Biochemist: A valine on one of the target's strands offers the binder both its backbone and its greasy side chain, with a lysine and an arginine on either side. The target is a MazF family transcriptional regulator from Ignavibacteriota.

Target sequence: MGAFTSGIVVLIPFPFSDLSQSKVRPALILAETKQNEYVLCQITSKAYSDSQAIEITNEDFQNGGLKKVSYVRTSKLFTGSGELFLSQAGELSNIKFNLIIDQIIQMFSSEKRKS

Starting minibinder: QNDYSATLYEDEDGDYWLVGNLGSGRAISYQVDPSAGIESIEISRSKSGRNYIVTVNLARDGQRLVFELDFATREEAEAFAELVREILQ

Folding the sequences together gives this model.
């Protein structure tokens, strides 16, 4: 098993070459694809015109949290190695995490080809 | 002997994150208002009694930051608390 599990919010550094001055971005772990490699989606505090984004508040966290109402951008999926994560920032409740997963599933299901 | 750090990062949205780390072990972060000021810092024992926990209570927004980073001694926890004071004043 990798060091992180689904539903955990991590900080990812950008750029990775110098962490003392780098910018970071929070992201939600959706799944482990192989040992210590994950699928994630971005989290942002800025309201965008992204109809796919799911609002999260501090009450949606079972550990840790965020100061501002934030948005999980289910359209902004990416993969990453746990070696690059700076820290755990929190863990979403199972209810909120499952809502996010359901929306991602529905997003892909709408693209299925006709047989 | 033990490495511990506290670092303030700015994210791409302009929000701030205080990251606490103890060596190659655990790292914990909180999104913070860096101007909130510190009301108090408390050092307590973990449930098992094996470790110390640093709890930072911020003044302006009442945010509570709990750093359960497996500090083995009170001295390590106090040193970490001092790093947080330097960052958040």
């Amino acid at each position: 098993m990798g060091a992180f599990t689904s539903g955990i919010v991590v900080l990812i550094p950008f750029p990775f070459s110098d962490l003392s001055q780098s910018k970071v971005r929070p992201a939600l772990i959706l799944a482990e694809t192989k040992q210590n490699e994950y699928v994630l989606c971005q989290i942002t505090s800025k309201a965008y015109s992204d109809s796919q984004a799911i609002e999260i508040t501090n009450e949606d966290f079972q550990n840790g949290g965020l100061k501002k109402v934030s948005y999980v951008r289910t359209s902004k999926l990416f993969t990453g190695s746990g070696e690059l994560f700076l820290s755990q920032a929190g863990e979403l409740s199972n209810i909120k995490f499952n809502l996010i997963i359901d929306q991602i599933i529905q997003m892909f299901s709408s693209e299925k080809r006709k047989s | 002997q033990n490495d511990y750090s506290a670092t303030l990062y700015e994210d791409e949205d302009g929000d701030y994150w205080l990251v606490g780390n103890l060596g190659s072990g655990r790292a914990i972060s909180y999104q913070v208002d860096p101007s909130a000021g510190i009301e108090s810092i408390e050092i307590s024992r973990s449930k098992s009694g094996r470790n110390y926990i640093v709890t930072v209570n911020l003044a302006r927004d009442g945010q509570r930051l709990v750093f359960e980073l497996d500090f083995a001694t009170r001295e390590e926890a106090e040193a970490f608390a001092e790093l947080v004071r330097e960052i958040l004043q």

Structural biologist: The structures and binding effects here all come from computation, with nothing measured at the bench.

Biochemist: What happens with binder Asp13 to Asn? The loop aspartate forms a salt bridge with target Arg25, hydrogen-bonds to Thr44 and the Ser45 backbone, and rests against Lys46.

Structural biologist: The modelled interaction gets weaker, and the mutant has no reliable placement. Asparagine keeps the shape but loses the charge, which probably matters in this basic patch.

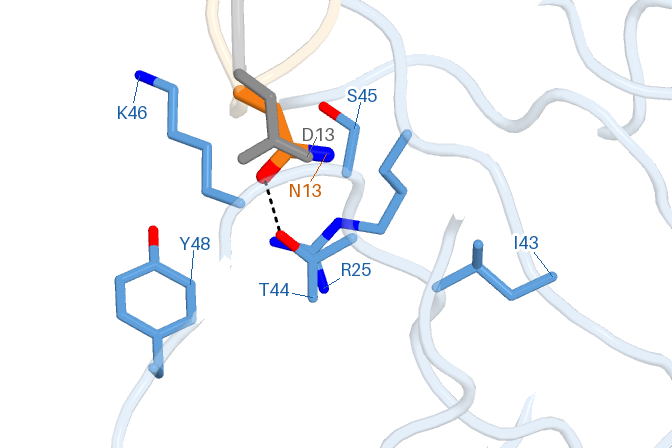
Asp13 to Asn near target Arg25, Thr44, Ser45 and Lys46, with the old side chain gray, the new one orange and target residues blue. In every panel, a dashed line is a polar contact in that particular model; the text goes by what most predictions agree on, which may be fewer bonds.

Biochemist: And Gln63 to Asn, in a binder loop lying against target Lys67?

Structural biologist: Predicted affinity is essentially unchanged. The shorter amide only grazes Lys67, and binder Gln31 loses its packing on target Leu66, so those contacts seem to add little.

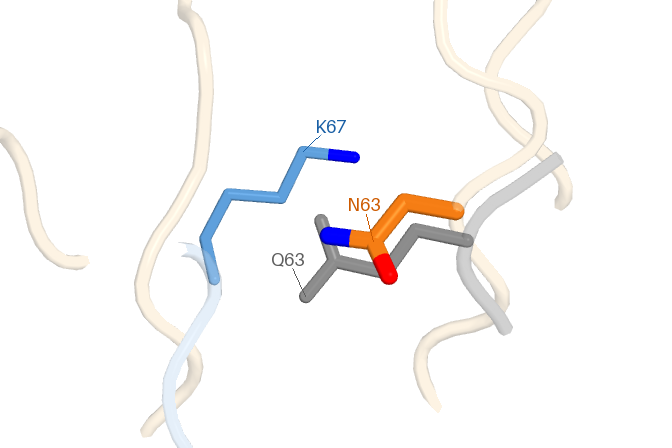
Gln63 to Asn beside target Lys67.

Biochemist: Take Tyr9 to Trp with Glu12 to Leu. On the binder's first strand, Tyr9 covers target Val24 and Leu86. Glu12, in the following loop, pairs with the Val24 backbone and salt-bridges to Arg25.

Structural biologist: This mutant is predicted to bind more tightly and becomes the incumbent. Trp9 also reaches target Ser22, while Leu12 keeps the backbone bond and packs on Phe14, Lys23 and Arg25. Extra nonpolar burial may outweigh the lost salt bridge, though neither mutation can be credited alone.

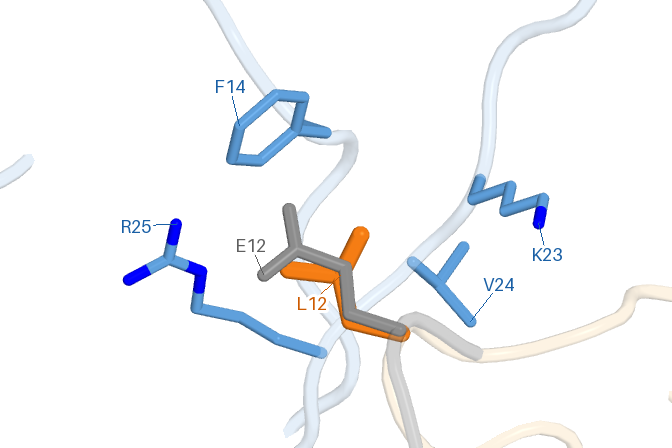
Glu12 to Leu among target Phe14, Lys23, Val24 and Arg25.

Biochemist: What about Asp15 to His with Val32 to Asp? Asp15, on the binder's second strand, bonds to target Ser45 and forms a salt bridge with Lys68. Loop residue Val32 just brushes Lys67.

Structural biologist: It is a far poorer predicted binder, with no dependable pose. A ring may fit badly at 15, or the new charge may disturb the loop.

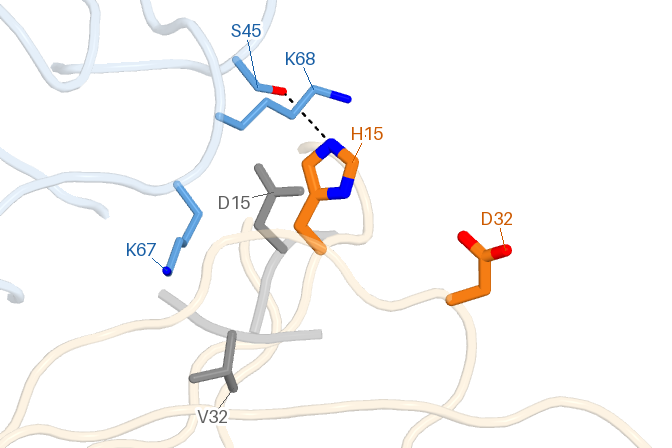
Asp15 to His and Val32 to Asp near target Ser45, Lys67 and Lys68.

Biochemist: Suppose Gln63, still against target Lys67, goes to Pro.

Structural biologist: It outperforms the incumbent in silico and replaces it. Proline makes no steady target contact. Binder Asp61 trades its salt bridge with Lys67 for a hydrogen bond involving backbone, and binder Asp13 loses its bond to Thr44. The contacts don't explain the gain, though a stiffer loop might.

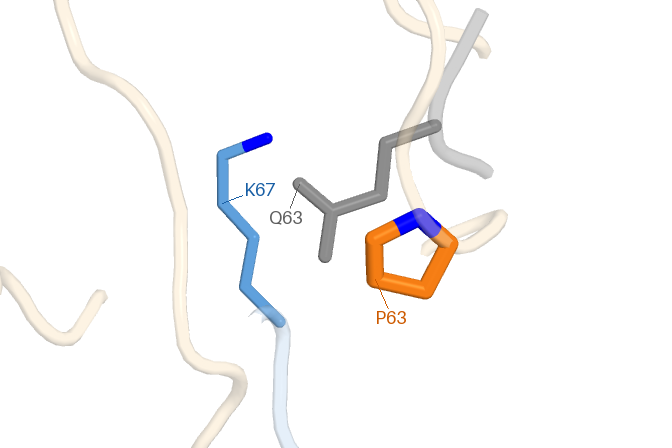
Gln63 to Pro beside target Lys67.

Biochemist: How does Glu10 to Ala fare? This first-strand glutamate salt-bridges to target Lys23 and pairs with the Val24 backbone.

Structural biologist: Predicted affinity is lower. The backbone pairing survives, but the salt bridge goes, as does binder Asp61's bond to Lys67. An acid near Lys23 appears useful.

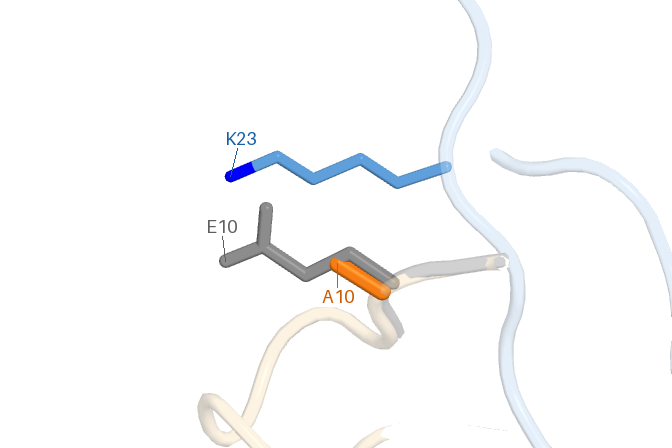
Glu10 to Ala beside target Lys23.

Biochemist: And Glu10 to Asp with Asp11 to Gln? Glu10 has those same partners, and its strand neighbour Asp11 leans on target Val24.

Structural biologist: The modelled interaction gets much weaker, leaving the pose uncertain. Aspartate might fall short of Lys23, or changing residue 11 might unsettle the strand.

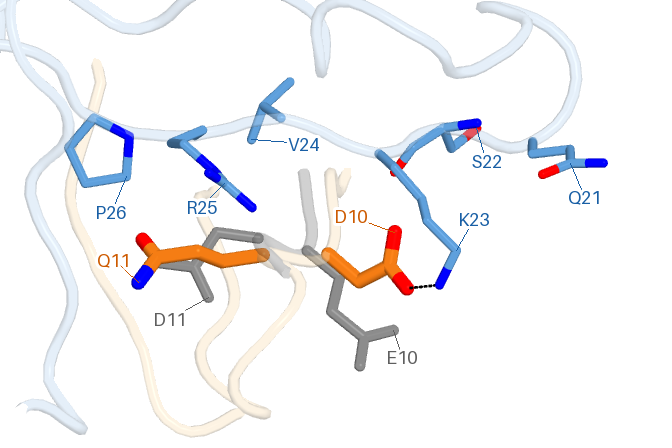
Glu10 to Asp and Asp11 to Gln along target Lys23, Val24 and Arg25.

Biochemist: What of Trp17 to Phe? From the binder's second strand, the indole sits against target Leu11, Pro26, Leu66 and Ala89.

Structural biologist: Predicted affinity falls sharply, and no convincing complex emerges. The smaller ring probably cannot fill that hydrophobic hollow.

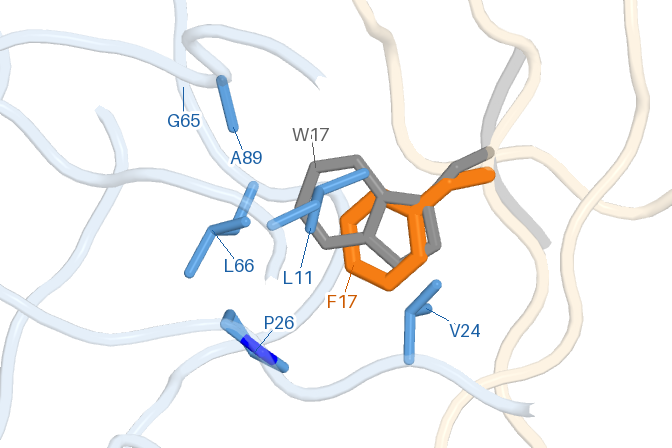
Trp17 to Phe among target Leu11, Pro26, Leu66 and Ala89.

Biochemist: Consider Asp15 to Gln, at the residue bonded to target Ser45 and Lys68.

Structural biologist: That is a better predicted binder, and the new incumbent. Glutamine packs on Lys68 without the salt bridge or the Ser45 hydrogen bond, while binder Asp13 gains a hydrogen bond to target Tyr48. Charge looks dispensable at 15, and a flexible amide may let the adjoining loop settle.

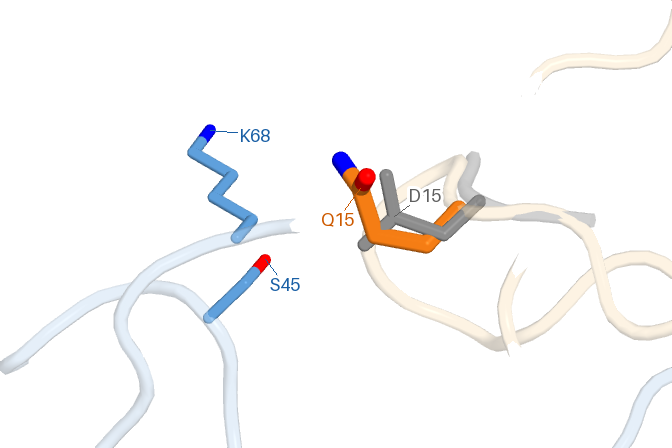
Asp15 to Gln near target Ser45 and Lys68.

Biochemist: How about Asp33 to Leu, in a binder loop packed against target Lys67?

Structural biologist: It underperforms badly in silico, without a trustworthy pose. The acid may complement the nearby lysines or shape the loop, though packing alone doesn't explain so large a loss.

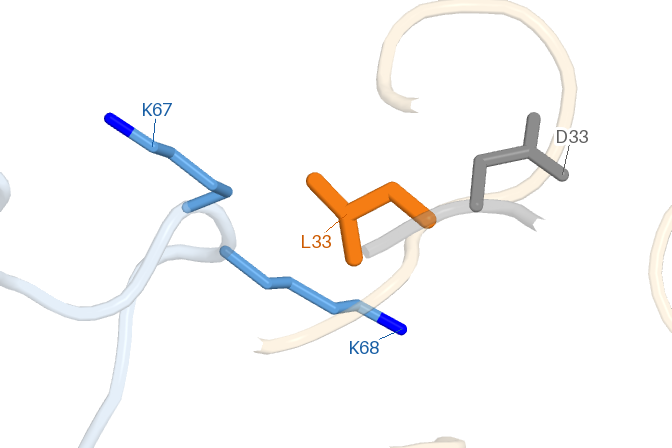
Asp33 to Leu near target Lys67 and Lys68.

Biochemist: And Gln15 to Tyr with Gln31 to Gly? Gln15 rests on target Lys68. Gln31, on the binder's third strand, packs on Leu66 and Lys67 and hydrogen-bonds to the backbone of Lys67 and Lys68.

Structural biologist: The mutant is predicted to bind far more weakly, and its position is unresolved. Glycine removes the bonding side chain and may loosen the strand, but crowding by tyrosine could also contribute.

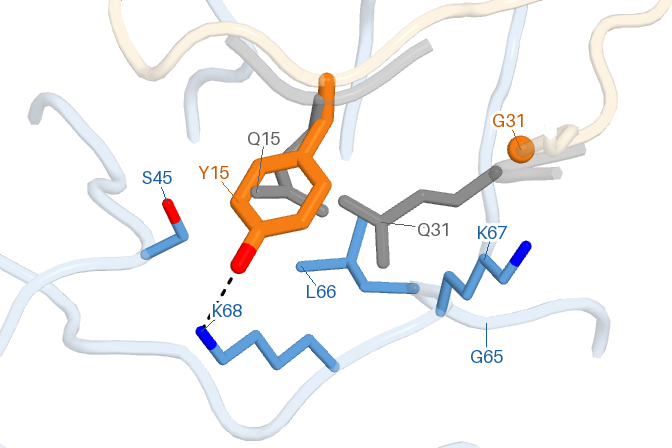
Gln31 to Gly and Gln15 to Tyr near target Leu66, Lys67 and Lys68.

Biochemist: What follows from Leu12 to Val with Asp61 to Tyr? Leu12 touches target Phe14, Lys23 and Arg25 and pairs with Val24. Loop residue Asp61 now has no steady partner.

Structural biologist: The result is a poorer predicted binder. Valine keeps everything except Lys23, Tyr61 finds no lasting contact, and binder Asp13 switches its hydrogen bond from Tyr48 to Thr44. Valine's shorter reach is a plausible cause, though it isn't isolated.

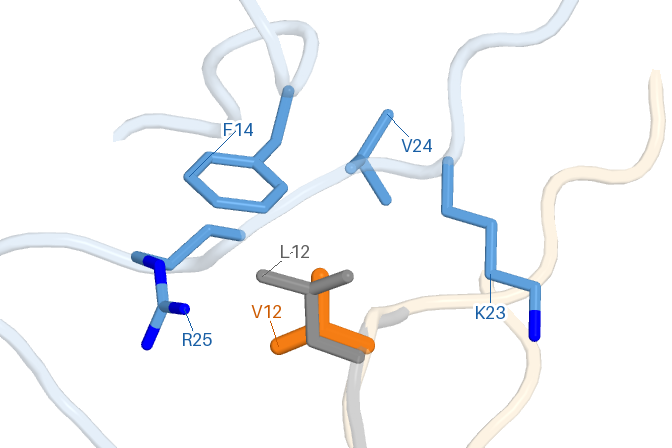
Leu12 to Val among target Phe14, Lys23, Val24 and Arg25.

Biochemist: Take Glu10 to Arg with Asp11 to Glu. In this incumbent, Glu10 pairs with the backbone of target Val24, and Asp11 packs on that valine.

Structural biologist: Predicted affinity is much lower, and the docking is unreliable. Arginine would bring positive charge toward Lys23 and Arg25, so repulsion is likely, although Glu11 may share the blame.

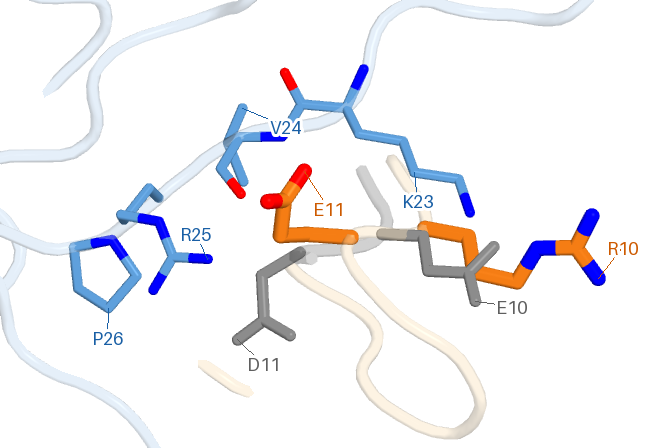
Asp11 to Glu and Glu10 to Arg, overlaid on the incumbent's pose near target Lys23, Val24 and Arg25.

Biochemist: What about Ile28 to Tyr with Lys47 to Ser? Ile28, on the binder's third strand, skims target Ser87 and Gln88. Loop residue Lys47 has no steady contact.

Structural biologist: The modelled interaction gets stronger, making this the incumbent. Tyr28 packs on Gln88, while Ser47 stays uninvolved. Binder Tyr30 and Pro63 now meet target Gly64 and Gly65 respectively, though binder Asp13 stops packing on Thr44. A snugger sheet may be responsible, or less positive charge facing a basic site.

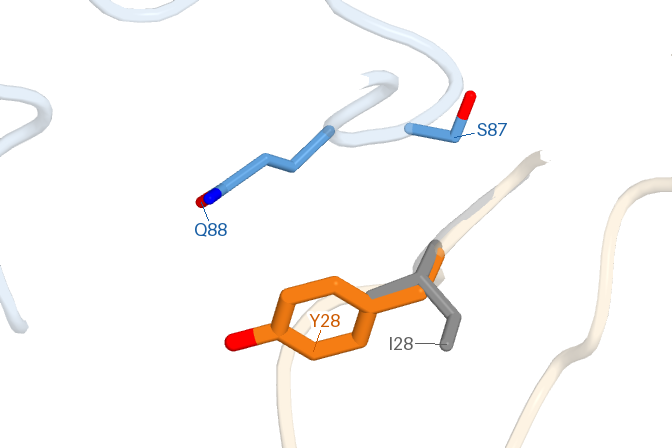
Ile28 to Tyr beside target Ser87 and Gln88.

Biochemist: And Ser40 to Asp, on the binder's fourth strand, away from the target?

Structural biologist: It underperforms in silico. Aspartate makes no steady contact either, but the packing on target Gly64 and Gly65 disappears. It may act indirectly, since aspartate tends to suit strands poorly.

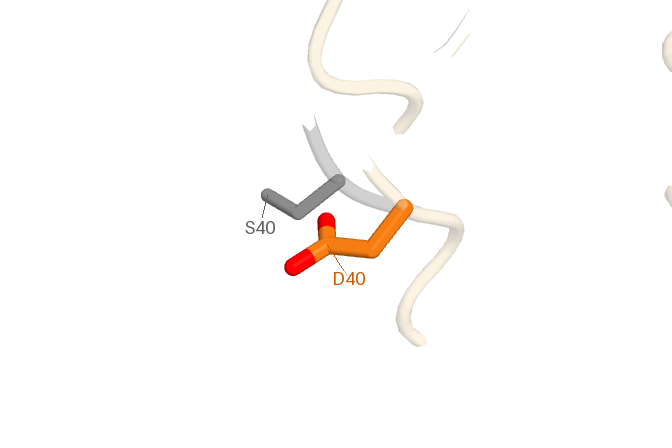
Ser40 to Asp, with no target residue close enough to draw.

Biochemist: What does Asn57 to Asp do? It sits on the binder's fifth strand, also without a target partner.

Structural biologist: Predicted affinity stays about level, and the incumbent stands. The aspartate is likewise out of reach, and this position seems to tolerate it.

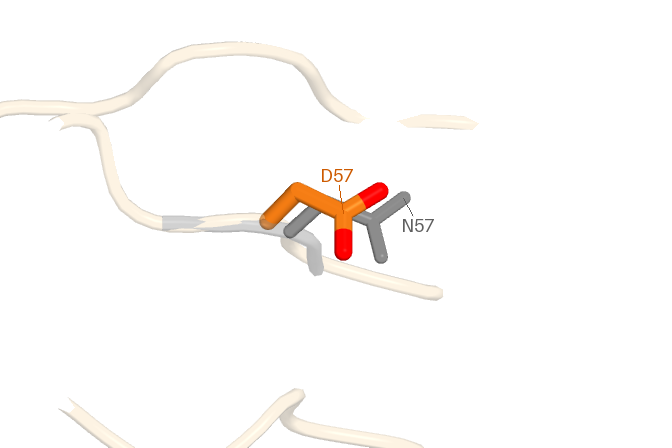
Asn57 to Asp, with no target residue in drawing range.

Biochemist: Which design comes out best overall?

Structural biologist: The one combining Tyr9 to Trp, Glu12 to Leu, Asp15 to Gln, Ile28 to Tyr, Lys47 to Ser and Gln63 to Pro. It is predicted to bind far more tightly than the start, with a confidently modelled interface.

Final sequence: QNDYSATLWEDLDGQYWLVGNLGSGRAYSYQVDPSAGIESIEISRSSSGRNYIVTVNLARDGPRLVFELDFATREEAEAFAELVREILQ

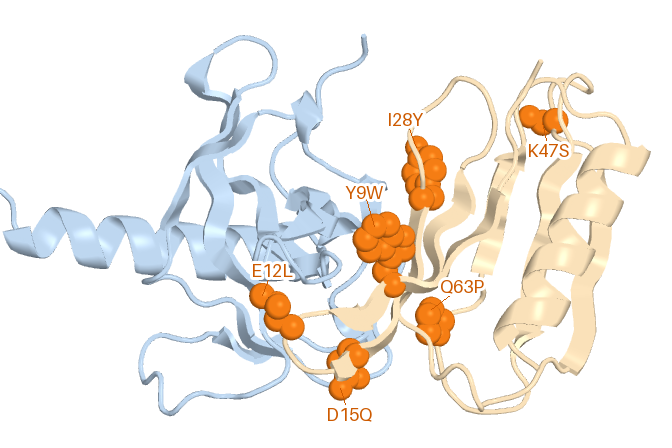
The final complex, with the target pale blue, the binder pale orange and side chains that differ from the start as orange spheres.

Biochemist: So what does this target want from a binder?

Structural biologist: The predictions favor backbone pairing on both flanks: binder residues 10 and 12 with target Val24, and 27 and 29 with Gln88. Between them, binder Trp17 fills the hydrophobic hollow, and Gln31 bonds to the backbone of target Lys67 and Lys68.

They also favor acids at binder positions 10, 13 and 33, a neutral amide at 15 and proline at 63. Trp9, Leu12 and Tyr28 add packing, although each arrived in a paired mutation. Avoid shrinking Trp17, removing those acids or placing aspartate at 40. On less direct evidence, also avoid positive charge at 10, rings at 15 and glycine at 31.